Biochemist: How does a nanobody grip a helical surface where greasy side chains lie beside charged glutamates? The target is a Hyphomicrobiales protein annotated as phage tail assembly chaperone E, or 41 or 14.

The target sequence: MTKKATTANVILDYPFEHDGREISSLSFRRMRAGDTLIGEKYSNEEQAGFALLAVLAGVDLEVIERLDVEDLEKATRGAAPLMGKQGVLTLKQLDARDEYLTE

The starting nanobody: QVQLVESGGGLVQAGGSLRLSCAASGLTVSDYNMGWFRQAPGKEREFVAAISIRGNTYYADSVKGRFTISRDNSKNTQYLQMNSLKPEDTAVYYCAAQNWFFVTHELFYVYWGQGTQVTVSS

A model of the two together, with the target as the first chain:
Amino acid sequence: MTKKATTANVILDYPFEHDGREISSLSFRRMRAGDTLIGEKYSNEEQAGFALLAVLAGVDLEVIERLDVEDLEKATRGAAPLMGKQGVLTLKQLDARDEYLTE
Amino acid sequence: QVQLVESGGGLVQAGGSLRLSCAASGLTVSDYNMGWFRQAPGKEREFVAAISIRGNTYYADSVKGRFTISRDNSKNTQYLQMNSLKPEDTAVYYCAAQNWFFVTHELFYVYWGQGTQVTVSS
Repeated sequence: MTKKATTANVILDYPFEHDGREISSLSFRRMRAGDTLIGEKYSNEEQAGFALLAVLAGVDLEVIERLDVEDLEKATRGAAPLMGKQGVLTLKQLDARDEYLTE
Repeated sequence: QVQLVESGGGLVQAGGSLRLSCAASGLTVSDYNMGWFRQAPGKEREFVAAISIRGNTYYADSVKGRFTISRDNSKNTQYLQMNSLKPEDTAVYYCAAQNWFFVTHELFYVYWGQGTQVTVSS
């Protein structure tokens, strides 16, 4: 039985403890139409971004807020393909920048 | 291909003002979150200001109340008005663009200008 991948698992380089458990990875689900309403609750783009990632990973907002900045980038790269056409475009732009910068 | 070109830098006395411009080609500034970063000699590059696609503005604490970011879509240009300049504002200022959420973090900026020098003398 073959199914399309509908999740992304991101292993953290900088794990941490939250509510007595070690957080060492995040597993993101595909974005649903209802998830687009998250952005309407926030006027601040960064708060909206943190909230969206938290919803897709099924974790408290604080978990996303406590990520190392390098792990936030990993999470973005892992979740972006699950976030529709805009997410795919963002991933392509980040990849193009990285290829340019590597020499 | 995207090109961002900064201008308007220079030498100014403390307390003075400058307006930086960032002219864009290959992208439409109204379709991107646009930002300014700066790097002083021997220091890491730091966030200064950003204006999102929706028009929200963001400022580093060190520049709030003194700097104002804006854009003129008809000229495909963004601006940084810098008032009450201090010697610690001396740096190379970079224009940058991105299309994601995290507008204050340089890791998410994909297009960069070459920079313009601002020097504030005491």

Structural biologist: It has to cover the nonpolar patch while offering those charges polar partners. All structures and outcomes here are computed, not measured. Numbering runs sequentially along each chain, without an antibody scheme. Initially, the binder's CDR2 loop surrounds target Glu45, while CDR3 hydrogen-bonds to target Glu46 and lays aromatic rings against the helices.

Biochemist: Call the best design so far the baseline. What does histidine in place of the binder's Asn99 do?

Structural biologist: It ranks worse. This CDR3 asparagine hydrogen-bonds through its backbone to target Thr90. The variant cannot be placed reliably, so the cause is unclear.

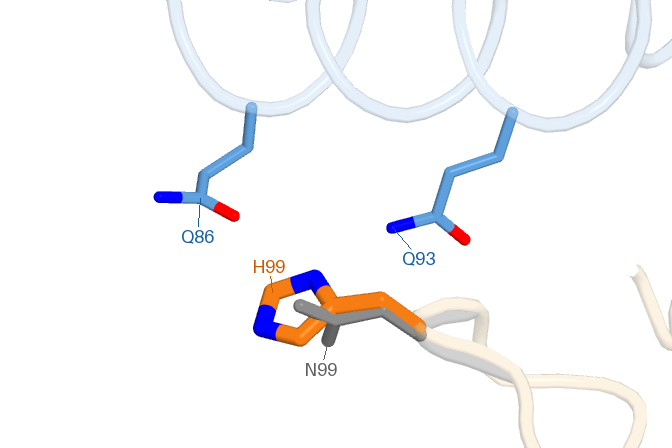
Histidine in place of Asn99 near target Gln86 and Gln93, with the old side chain gray, the new one orange and target residues blue. Each close-up shows one of several predicted models, with close polar atoms joined by dashes; a bond that most other predictions lack is treated as absent in the text.

Biochemist: And glutamate in place of Trp100, with methionine in place of Leu107, both in CDR3?

Structural biologist: Computed binding goes down sharply. Trp100 rests against target Thr76, Ala80, Met83 and Thr90, while Leu107 touches target Val69. No dependable pose emerges. A charge on that largely nonpolar surface could be costly, but neither swap is isolated.

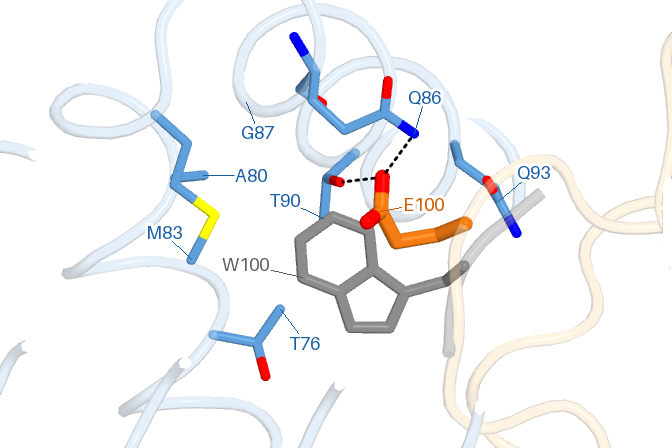
Glutamate in place of Trp100, with target Thr76, Ala80, Met83 and Thr90 among the residues shown.

Biochemist: What about arginine in place of Tyr58, in CDR2?

Structural biologist: A large predicted loss. Tyrosine lies against target Glu45 and hydrogen-bonds to both its side chain and backbone. Arginine's placement is uncertain, but an opposite charge apparently cannot substitute for that fit.

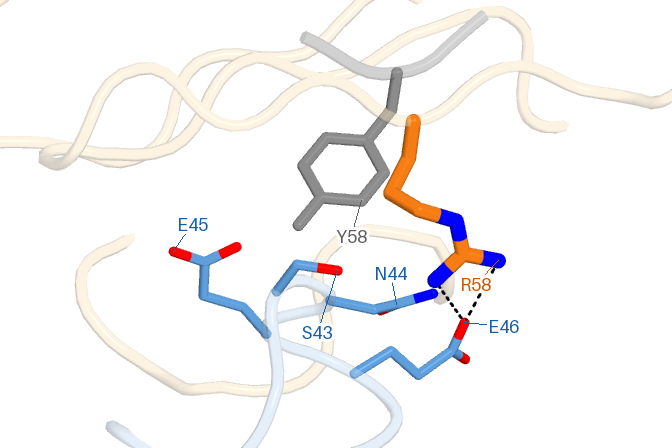
Arginine in place of Tyr58, beside target Ser43 through Glu46.

Biochemist: Threonine in place of Val103, plus glycine in place of Tyr111?

Structural biologist: That variant ranks far worse. In CDR3, Val103's backbone bonds to target Glu46, and Tyr111 only grazes target Gln93. Glycine might loosen the loop, but with two swaps and no trustworthy pose, that is conjecture.

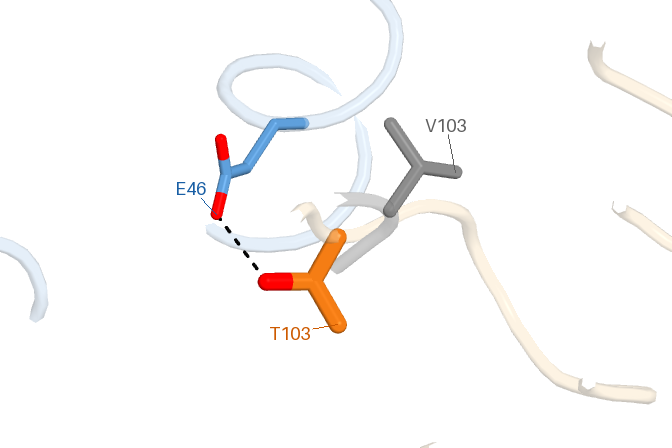
Threonine in place of Val103, beside target Glu46.

Biochemist: How does methionine in place of Phe108 fare?

Structural biologist: Computed binding is essentially unchanged, and the baseline stays. The CDR3 ring touches target Leu72, Glu73 and Thr76, whereas methionine keeps only Thr76. Other contacts come and go, and gains such as a hydrogen bond from binder Asn99 to target Gln86 may offset the losses.

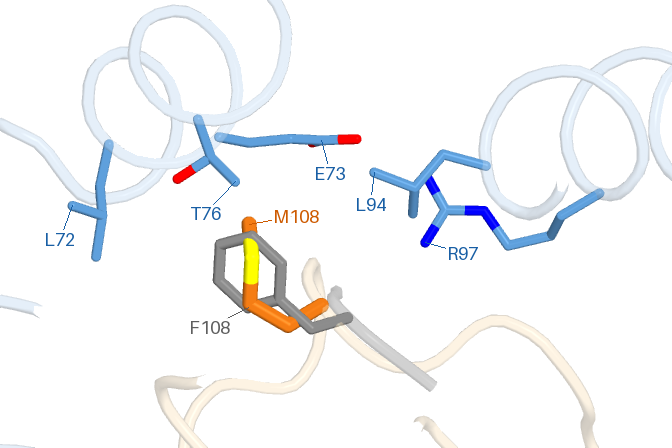
Methionine in place of Phe108, with target Leu72, Glu73, Thr76, Leu94 and Arg97.

Biochemist: Back in CDR2, tyrosine in place of Ser52?

Structural biologist: The predicted effect is negative. Tyrosine still touches target Glu45 but lacks serine's hydrogen bond to it. Binder Asn56 also loses its bond to target Ser43, and binder Tyr58 its bonds to Glu45, suggesting that the ring disturbs its neighbours.

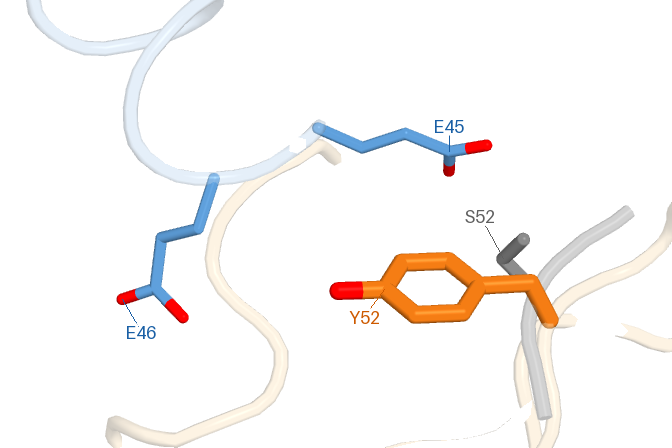
Tyrosine in place of Ser52, near target Glu45 and Glu46.

Biochemist: And tyrosine in place of Phe102, in CDR3?

Structural biologist: It is a poorer predicted binder. Phenylalanine nestles among target Glu46, Gly49, Phe50, Leu53 and Leu72. Tyrosine adds a hydrogen bond to Gly49's backbone and reaches target Thr76, but loses Leu53. Accommodating the hydroxyl may compromise the nonpolar fit.

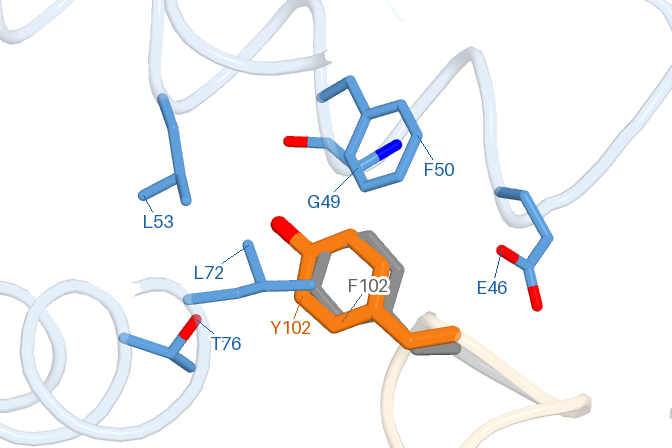
Tyrosine in place of Phe102, amid target Glu46, Gly49, Phe50, Leu53, Leu72 and Thr76.

Biochemist: What happens with asparagine in place of Tyr109?

Structural biologist: Computed binding goes down steeply. This CDR3 tyrosine bonds to target Arg97 through its backbone, which asparagine could also do. The variant's pose is unresolved, and the contacts don't explain the loss.

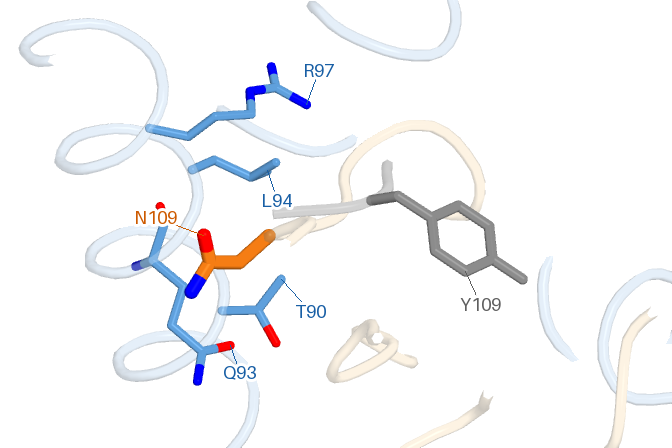
Asparagine in place of Tyr109, overlaid on the baseline pose near target Thr90, Gln93, Leu94 and Arg97.

Biochemist: Glycine in place of Phe101, together with glutamine in place of Tyr109?

Structural biologist: The predicted effect is strongly negative. Phe101 covers target Gly49, Leu52 and Met83, and glycine has no side chain to do so. However, CDR3 loses two rings at once and has no reliable placement, so either swap could be responsible.

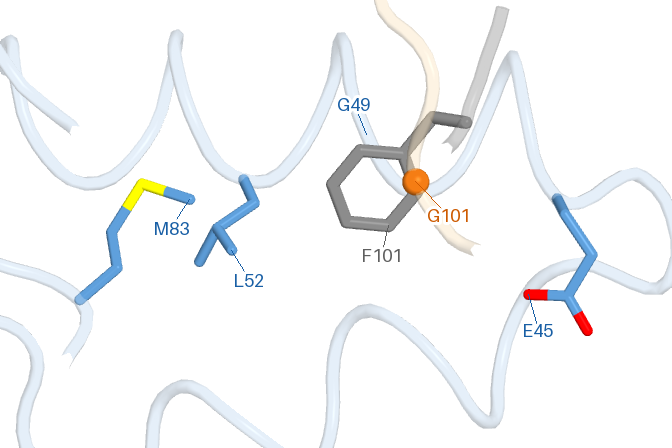
Glycine in place of Phe101, with target Glu45, Gly49, Leu52 and Met83.

Biochemist: What about threonine in place of Ser52?

Structural biologist: It ranks far worse. Serine hydrogen-bonds to target Glu45, and although threonine keeps a hydroxyl, it yields no convincing pose. Bulk alone cannot explain this, since tyrosine costs less. Branching near the backbone may fit poorly.

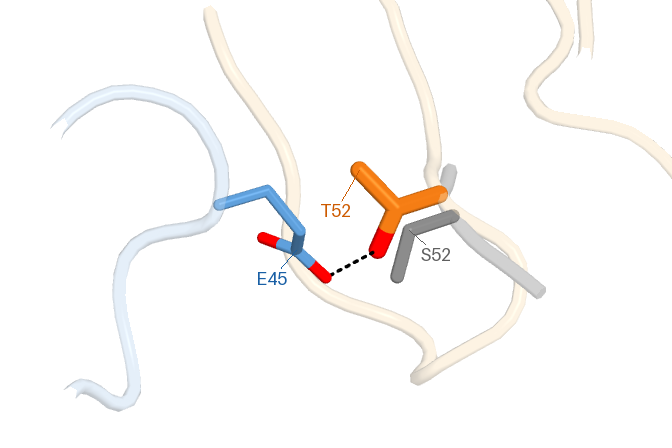
Threonine in place of Ser52, beside target Glu45.

Biochemist: Tyrosine in place of Val103, with phenylalanine in place of Leu107?

Structural biologist: This is a much poorer predicted binder. The original CDR3 residues make backbone hydrogen bonds to target Glu46 and Arg97, respectively. Larger rings might crowd those bonds, but the new geometry is uncertain and the swaps' effects are inseparable.

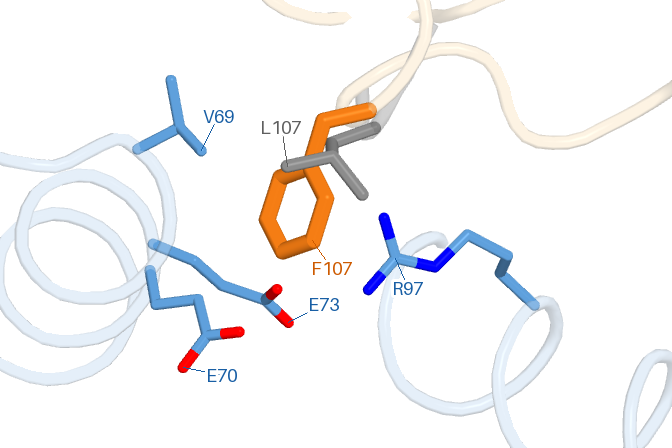
Phenylalanine in place of Leu107, near target Val69, Glu70, Glu73 and Arg97.

Biochemist: And phenylalanine in place of Tyr109?

Structural biologist: A predicted loss. The backbone bond to target Arg97 survives, and binder Leu107 gains contact with target Glu73, so the contacts offer no explanation. Given asparagine's larger loss, both ring and hydroxyl may matter, perhaps for loop shape.

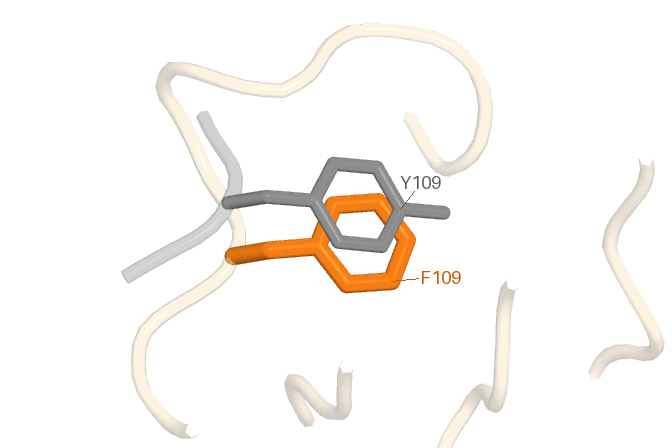
Phenylalanine in place of Tyr109, with no target residue close enough to draw.

Biochemist: How about tyrosine in place of Phe101?

Structural biologist: It ranks better and becomes the baseline. The ring keeps target Gly49 and Leu52 and trades Met83 for Ala48, perhaps settling more comfortably along that helix. Binder Leu107 also reaches target Glu73, though that happens in losing variants too.

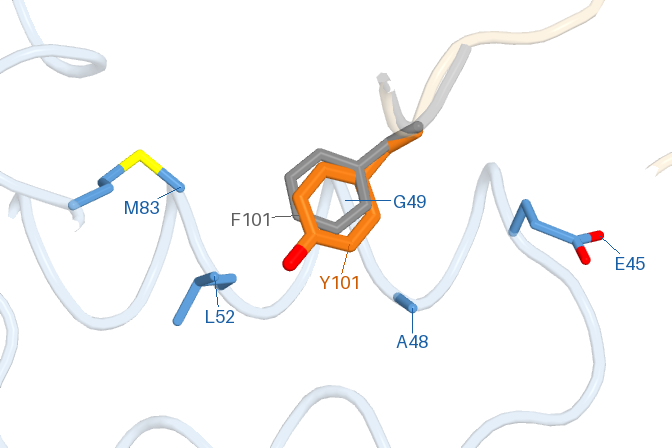
Tyrosine in place of Phe101, with target Glu45, Ala48, Gly49, Leu52 and Met83.

Biochemist: Lysine in place of Ile53, plus tyrosine in place of His105?

Structural biologist: Computed binding goes up, and both swaps are kept. Neither residue at CDR2 position 53 touches the target consistently. In CDR3, histidine only brushes target Glu46 and Val69, whereas tyrosine presses against both and Leu72. Binder Val103 and Thr104 also gain packing against Glu46. The larger ring plausibly fills spare room, but lysine may contribute too.

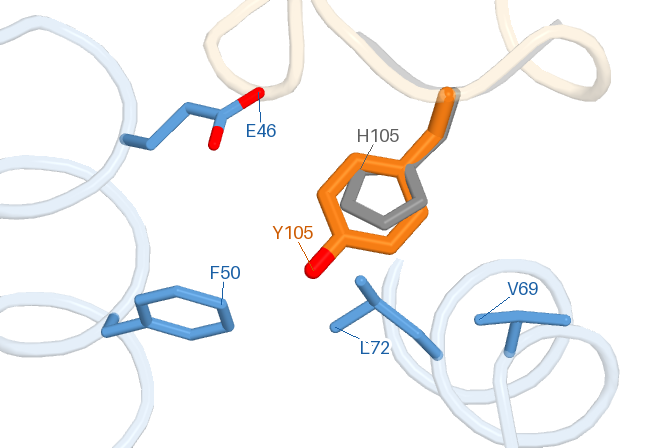
Tyrosine in place of His105, near target Glu46, Phe50, Val69 and Leu72.

Biochemist: What does asparagine in place of Gln98 do?

Structural biologist: The predicted effect is positive, so it joins the baseline. Neither amide has lasting target contact. Binder Asn99 gains a hydrogen bond to target Gln86, while binder Val103 loses its packing against target Glu46. The shorter side chain may act indirectly by adjusting CDR3.

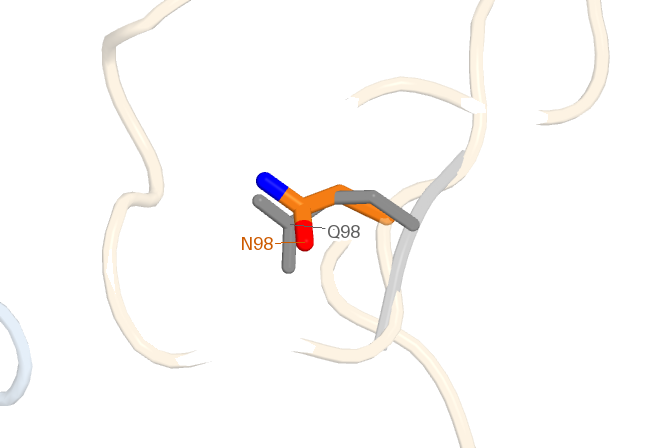
Asparagine in place of Gln98, with no target residue near enough to show.

Biochemist: And leucine in place of Phe102?

Structural biologist: That brings a large predicted loss. Leucine keeps target Gly49, Phe50 and Leu72 and adds Glu46 but, like tyrosine, loses Leu53. Binder Asn99 loses its backbone bond to target Gln86, and binder Trp100 its packing against Gln86 and Gly87. Phenylalanine's shape seems to matter beyond its greasiness.

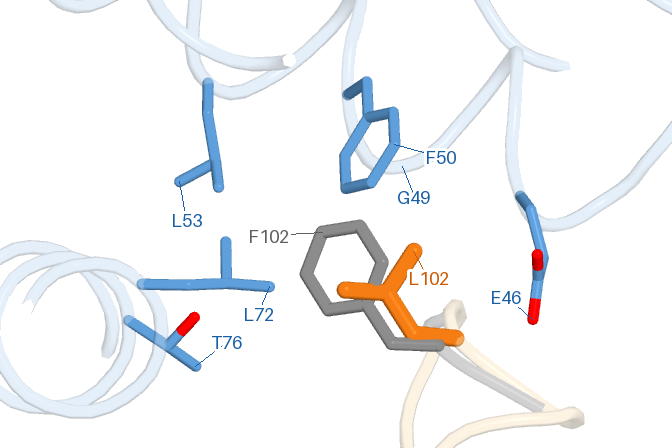
Leucine in place of Phe102, amid target Glu46, Gly49, Phe50, Leu53, Leu72 and Thr76.

Biochemist: Which design ranks best overall?

Structural biologist: The one carrying Lys53, Asn98, Tyr101 and Tyr105. It is a far better predicted binder than the start, with a confidently modelled interface.

Its sequence: QVQLVESGGGLVQAGGSLRLSCAASGLTVSDYNMGWFRQAPGKEREFVAAISKRGNTYYADSVKGRFTISRDNSKNTQYLQMNSLKPEDTAVYYCAANNWYFVTYELFYVYWGQGTQVTVSS

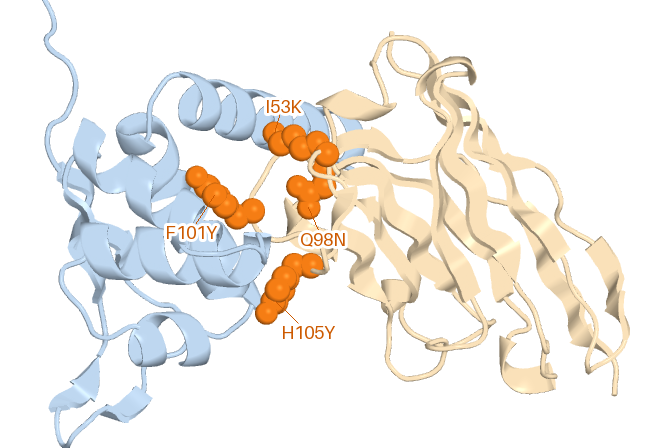
The whole final complex, with the target pale blue, the binder pale orange and side chains that differ from the start as orange spheres.

Biochemist: So what does this target want from a binder?

Structural biologist: The predictions favor a closely fitted polar network beside an aromatic core. Target Glu45 takes hydrogen bonds from binder Ser52, Asn56 and Tyr58 and a salt bridge from Arg54, while target Glu46 bonds with binder Thr104 and Val103's backbone. The binder's Trp100, Tyr101, Phe102 and Tyr105 cover the helices, with Phe102 reaching target Leu53. Binder position 108 tolerates methionine, and Asn98 and Tyr109 are preferred, possibly for loop shape.

On the binder, the predictions discourage enlarging or branching Ser52, trading Tyr58 for a positive charge, and replacing Phe102 or Tyr109 even with close relatives. Removing the rings at positions 100 and 101 also looks risky, though that evidence comes only from paired swaps.